The binder covered a largely helical, lysine-rich surface of a bacterial ribbon-helix-helix protein (CopG domain-containing). Structures and binding effects here were computed, and none was an experimental finding.

Target: MSPFDSHHRMVSIKFRADDYLDLKAAAEKVDKPVSNFAREIVLDKIHDRPGTIKNYIKFLDARVASNFKRISEISPVREVEIKVLKGENSIFIGMKKLLKKIL

Starting antibody Fv: VH: EVQLVESGAEVKKPGASVKVSCKASGYTFTFHPITWVRQAPGQGLEWMGWILANGGLLNYAQRLQGRVTMTTDTSTSTAYMELRSLRSDDTAVYYCAREGYTEEHPDNEFLDPWGQGTLVTVSS VL: DIQMTQSPSSLSASVGDRVTITCRASQSVENDVNWYQQKPGKAPKLLISAASNLQSGVPSRFSGSGSGTDFTLTISSLQPDDFATYYCQQDYKSDATFGQGTKLEIK

Structure prediction before any mutation:
Amino acid sequence: MSPFDSHHRMVSIKFRADDYLDLKAAAEKVDKPVSNFAREIVLDKIHDRPGTIKNYIKFLDARVASNFKRISEISPVREVEIKVLKGENSIFIGMKKLLKKIL
Amino acid sequence: EVQLVESGAEVKKPGASVKVSCKASGYTFTFHPITWVRQAPGQGLEWMGWILANGGLLNYAQRLQGRVTMTTDTSTSTAYMELRSLRSDDTAVYYCAREGYTEEHPDNEFLDPWGQGTLVTVSS
Amino acid sequence: DIQMTQSPSSLSASVGDRVTITCRASQSVENDVNWYQQKPGKAPKLLISAASNLQSGVPSRFSGSGSGTDFTLTISSLQPDDFATYYCQQDYKSDATFGQGTKLEIK
């Protein structure tokens, strides 16, 4: 199948290197290719699709809830493992807050 | 006991800068964003932005872009807010607050606790 | 940006009265509304999160309700300690937009 289908058009976007790494990390956290993730964000903004952004936020909320559940299942004396799970949750919360900026 | 303790009151002239500190204790500083909110005399609360030390993530209010810088020092568990090019309408009490979240409502963030506030007066 | 509009702007009521303060969002914020109490010279204090979750240590006479665009804070039997300004705040978007406040005076 040709990538130059007449129903599709290409846009080239330049990012600063550190901004691209942030975009790539965000896409990896939701298990999507960078271009698909970026396209969905742009289309949601253009079409006012807060539902797409909310789905990514809901996925991050589910990851946070999973880590809370894991913490409740392990012994409180396992301080290092608990800190790792809480540290992951702080990053998921931070990523969610950045997604909420474009919601 | 979770506490946020802010630096003391400041008096500034227009055009100067101010840097307010917010020292956190009683929790793991890097796991929660710090949000800055200001309140002009007799006025309501105005959100300024947030910073998360873990990952170095931040977001500023659009009207303050270019004038505000938020930073953290994880070795002292301290957040900083710097406001440049001060104007008389920047006179306000500046609060820091910790963003909390719970397992029951992971999609809801709230501000608890708050610092005691820092009065910044900008006058000629 | 989401606008949060509180009403009334100020209110006088007697001890024992039932008081209702409303907050309206310019678009749906689901249940992502928090309520704060601020007494003169003090920092705000969280009362209610997620529209209806009463925070630990907050008297049970306080309650919150609503979803979507319309939210209420209710004080079922007003006490002298409840003299304060009350703020709603949305956390649906990253900008933590606040209502303009409601000043409650007790007569």

The prefixes H: and L: mark the antibody's heavy and light chains, each numbered sequentially; unprefixed residues are the target's. Each variant was compared with its parent, the best design so far.

Due to D to N at position L:91 and S to L at L:94, the predicted interaction was undermined. In the parent, these CDR-L3 residues had hydrogen-bonded to K100, and L:S94 also to the K97 backbone. Leucine lacks a hydroxyl for such bonding, but without a reliable pose the cause stayed uncertain.

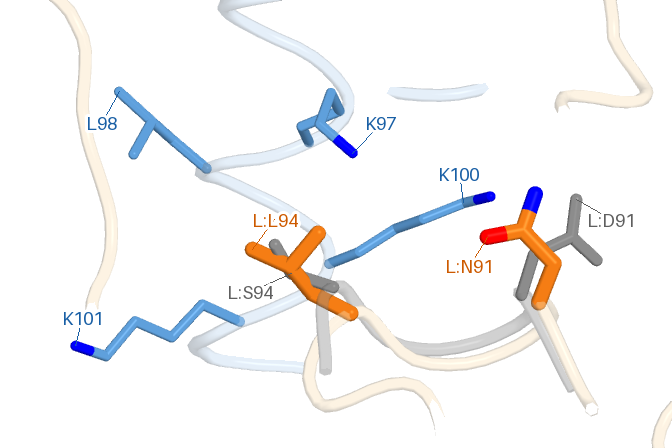
Mutations L:S94L and L:D91N near K97, L98, K100 and K101, with old side chains gray, new ones orange and target residues blue. Here and below, any dashes link polar atoms that lie close in one sampled model; the text follows the consensus of the predictions, so the two can differ.

Carrying W to Y at H:50 and P to Y at H:106, the binder formed a weaker predicted interaction than its parent. H:W50 had rested against K97 and L98, and the H:P106 backbone had hydrogen-bonded to K96. No dependable pose emerged; a smaller ring or a less rigid CDR-H3 may have been responsible.

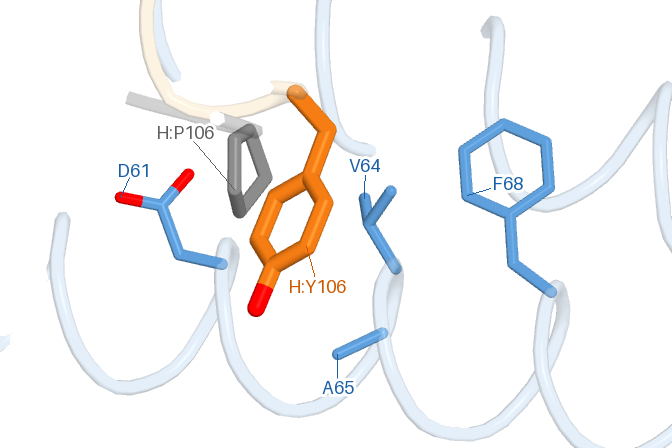
Mutation H:P106Y near D61, V64, A65 and F68.

For N to Y at H:54, Y to I at H:101 and E to W at H:109, the predicted effect was very unfavorable. H:N54 had hydrogen-bonded to G87 and S90, H:Y101 had lain against F68 and I93, and H:E109 had formed salt bridges with K96 and K100. Tryptophan cannot supply that charge pairing, and the variant could not be placed with confidence.

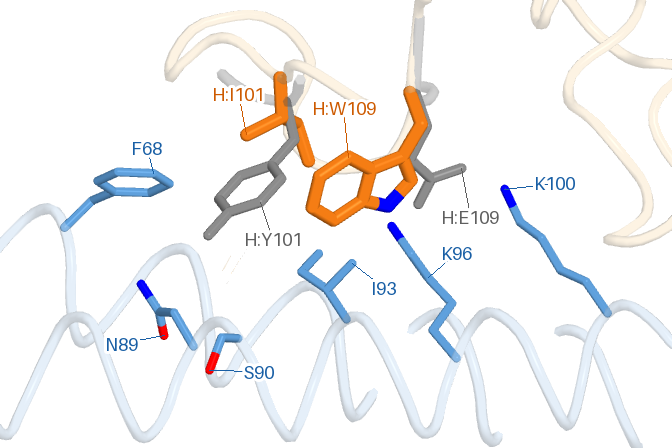
Mutations H:E109W and H:Y101I, laid onto the parent's pose, near F68, I93, K96 and K100.

In the variant with F to L at H:31, L to V at H:52 and D to M at H:107, the predicted bond was stronger, and it became the parent. H:L31 kept K86 and S90 while trading K83 and G87 for F68 and N89. H:V52 settled against G94, and H:M107 against D61, perhaps relieving repulsion between acids. Elsewhere, H:T28 and H:T30 gained hydrogen bonds to K86 and S90, while H:N54 lost G87 and I91 and H:W50 lost L98. No mutation could be credited alone.

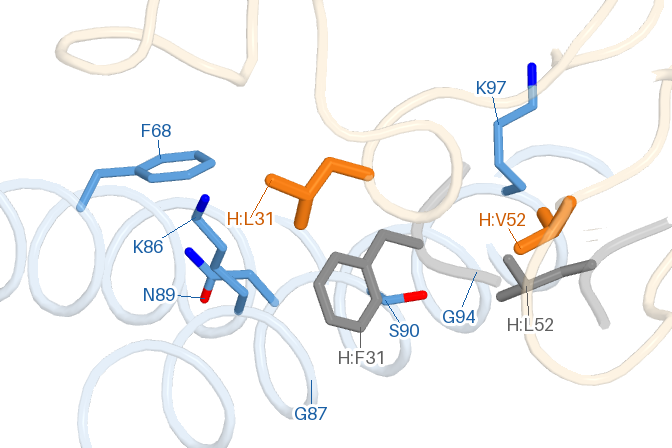
Mutations H:F31L and H:L52V near F68, K86, N89, S90 and G94.

With L to F at H:57, Y to N at H:101, K to V at L:93 and S to T at L:94, the modelled hold was far weaker. The original residues had met G94 and L98, F68 and I93, L103, and K97 and K100, respectively. Asparagine seemed a poor substitute for a ring against hydrophobic partners, though no trustworthy pose was available to confirm this.

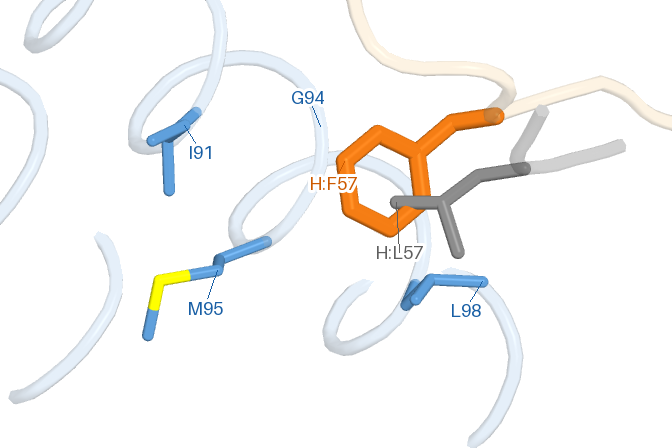
Mutation H:L57F near I91, G94, M95 and L98.

Due to L to F at H:31 and E to Q at H:109, the computed interaction was severely undermined, leaving no reliable pose. Phenylalanine had been accommodated at H:31 in the starting design, so suspicion fell more on glutamine, which resembles glutamate in shape but cannot form salt bridges with K96 and K100.

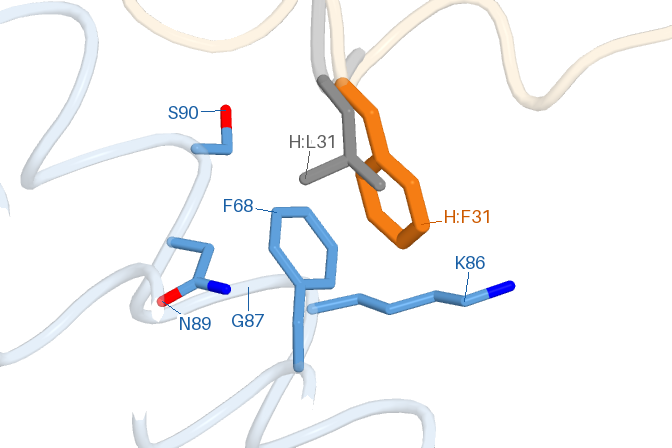
Mutation H:L31F, laid onto the parent's pose, near F68, K86, N89 and S90.

Carrying L to V at H:57, Y to S at H:101 and K to L at L:93, the binder was predicted to interact more weakly. H:V57 kept L98 but lost G94, H:S101 no longer reached F68 or I93, and L:L93 let go of L103. Other CDR-H3 contacts with V64, A65 and F68 disappeared too. New contacts with I57 and K97 apparently did not make up for the lost packing.

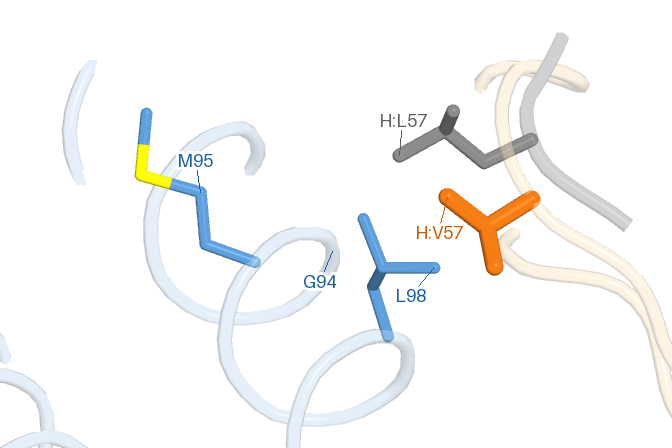
Mutation H:L57V near G94, M95 and L98.

For T to Y at H:28 and E to R at H:109, the computed effect was strongly unfavorable. H:T28 had hydrogen-bonded to K86, and arginine put a positive charge where glutamate had paired with K96 and K100. Repulsion was a plausible explanation, although the pose was unresolved.

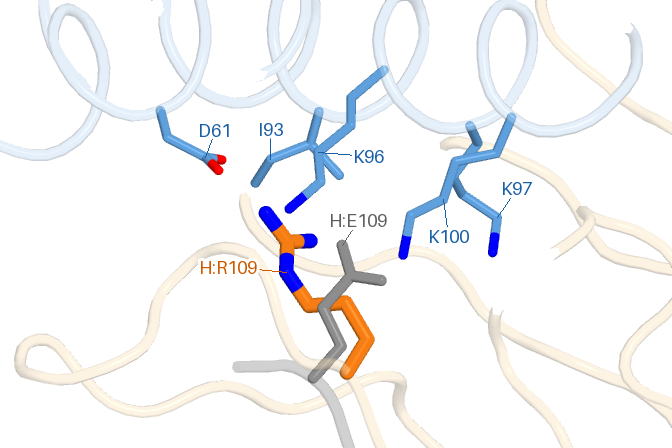
Mutation H:E109R near K96, K97 and K100.

In the variant with E to Q at L:30 and D to T at L:91, the predicted bond was much weaker. These acids had formed salt bridges with K54 and K100, respectively. Neutralizing both probably reduced attraction to the basic surface, and no convincing pose remained.

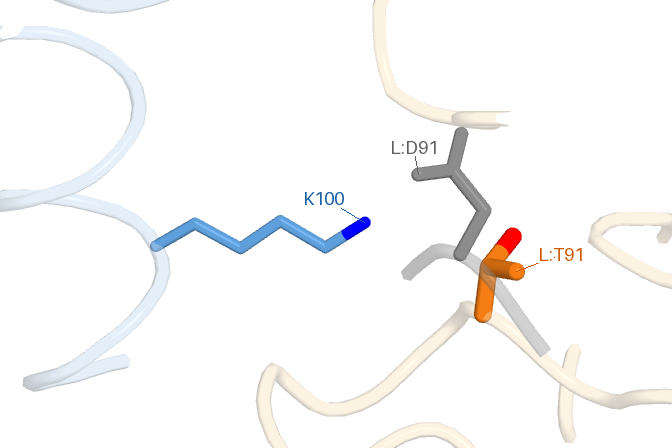
Mutation L:D91T near K100.

With H to N at H:105 and E to D at L:30, the predicted hold was stronger, and both mutations were carried forward. L:D30 kept the K54 salt bridge on a shorter side chain. Neither residue at H:105 steadily touched the target, and H:M107 lost its packing against D61, so the contacts did not explain the gain.

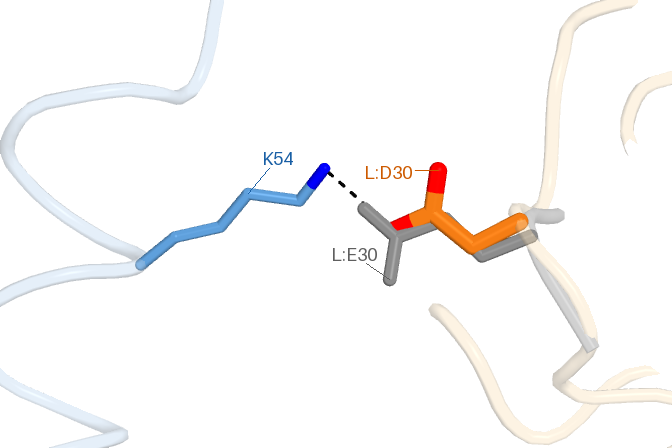
Mutation L:E30D near K54.

Due to E to M at H:103, E to W at H:109 and D to Y at L:95, the modelled interaction was greatly undermined. H:E103 had rested on F68, while L:D95 had no lasting contact. The pose was uncertain, but removing these acids, especially the partner of K96 and K100, probably suited the lysines poorly.

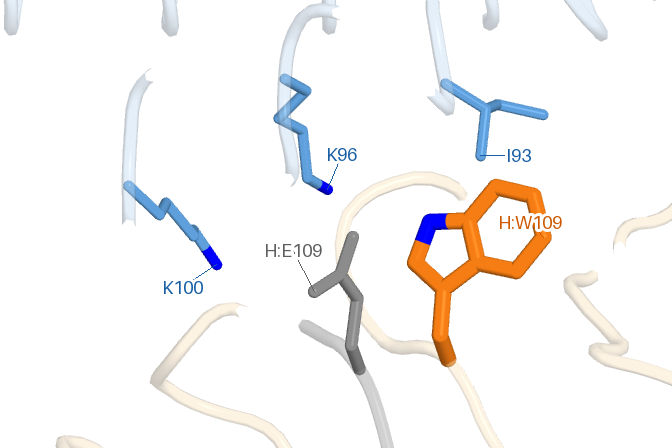
Mutation H:E109W near I93, K96 and K100.

Carrying M to R at H:107, E to W at H:109 and Q to M at L:27, the binder formed a far weaker predicted interaction. H:W109 lay against I93, K96 and K97 in place of the glutamate's salt bridges. H:R107 made a backbone hydrogen bond to K96, where methionine had only grazed it, and L:27 stayed out of contact. L:D91 gained a salt bridge to K100, but H:L31 lost K86 and L:S94 lost its bond to K97. Added packing seemed unable to offset the less complementary charge.

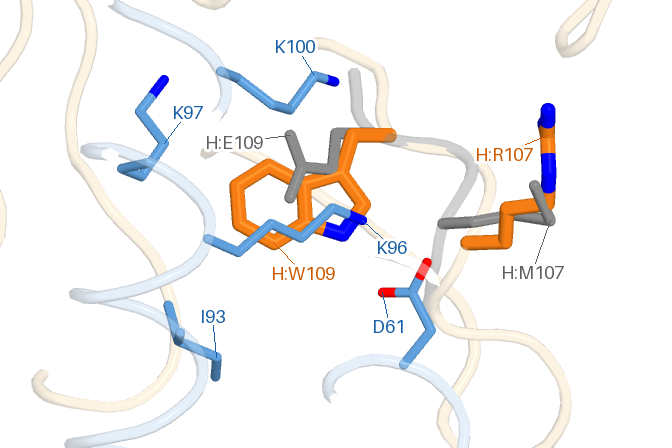
Mutations H:E109W and H:M107R near D61, I93, K96, K97 and K100.

For N to T at H:54, P to R at H:106 and D to W at L:30, the predicted effect was highly unfavorable. H:T54 lost the hydrogen bond to S90, H:R106 gave up proline's contacts with D61, V64 and K96, and L:W30 merely leaned on K54 instead of pairing with its charge. These losses apparently outweighed new contacts from H:L31 and H:E109.

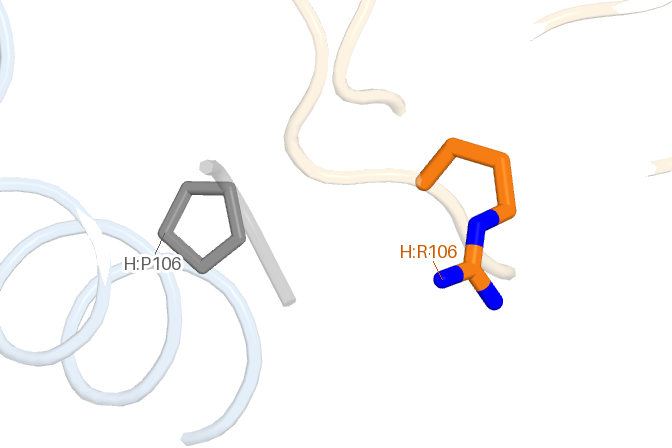
Mutation H:P106R, with the parent laid onto the variant's pose and no target residue close enough to draw.

In the variant with L to T at H:58, E to Q at H:103, N to D at L:31 and D to Q at L:32, the computed bond was stronger, and it became the parent. H:Q103 still rested on F68, so that contact needed no charge. H:T58 and L:Q32 newly brushed K101 and K100, L:D31 remained out of contact, and H:L57 lost G94. These small shifts left the improvement largely unexplained.

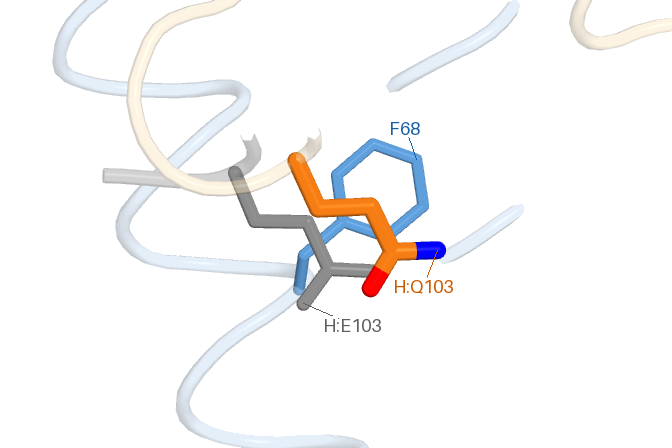
Mutation H:E103Q near F68.

With L to K at H:31, L to N at H:57 and E to D at H:99, the predicted hold was much weaker, with no dependable pose. Lysine brought positive charge to a site beside K86 and F68, asparagine replaced the hydrophobic partner of L98, and aspartate may have been too short to retain the K97 salt bridge.

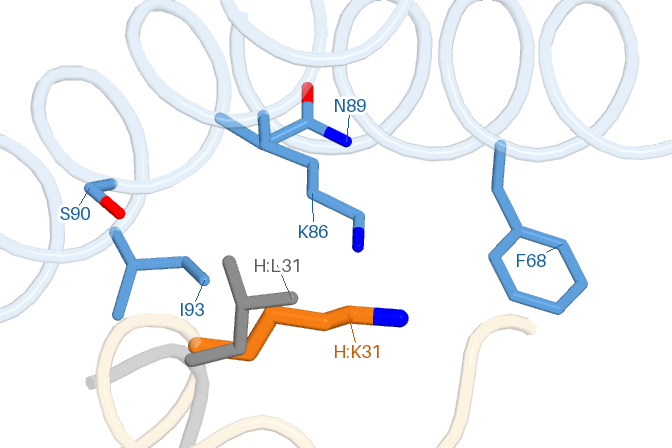
Mutation H:L31K near F68, K86, N89, S90 and I93.

The best design carried H:L31, H:V52, H:T58, H:Q103, H:N105, H:M107, L:D30, L:D31 and L:Q32. It had a confidently modelled interface and was predicted to bind far better than the start.

Final design: VH: EVQLVESGAEVKKPGASVKVSCKASGYTFTLHPITWVRQAPGQGLEWMGWIVANGGLTNYAQRLQGRVTMTTDTSTSTAYMELRSLRSDDTAVYYCAREGYTQENPMNEFLDPWGQGTLVTVSS VL: DIQMTQSPSSLSASVGDRVTITCRASQSVDDQVNWYQQKPGKAPKLLISAASNLQSGVPSRFSGSGSGTDFTLTISSLQPDDFATYYCQQDYKSDATFGQGTKLEIK

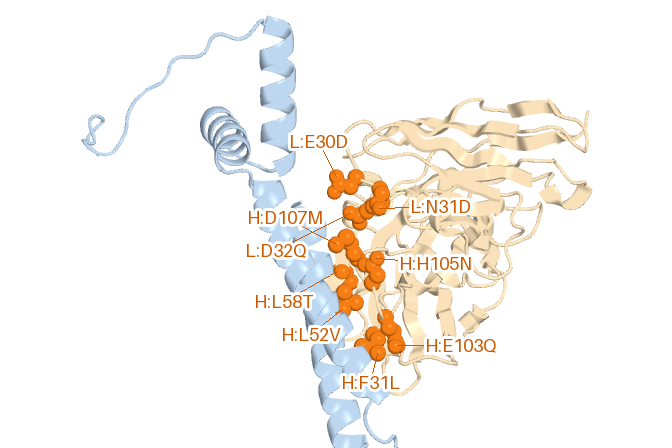
The final complex, with the target pale blue, the binder pale orange and side chains differing from the start as orange spheres.

The predictions favored acids facing the target's lysines: H:E109 for K96 and K100, H:E99 for K97, and aspartate or glutamate at L:30 for K54. They favored packing from H:L31 and H:Y101 around F68, H:W50 and H:V52 around K97, H:L57 on L98, and H:P106 on V64. Compact polar residues supplied hydrogen bonds: H:T28 to K86, H:N54 to S90, and L:D91 and L:S94 around K100.

The changes to avoid were neutralizing the salt-bridging acids, adding positive charge near the lysines, and giving up the ring at H:101. Every variant that replaced H:E109 was predicted to be far worse, but mutations always came in groups, so each single-position preference remained an inference.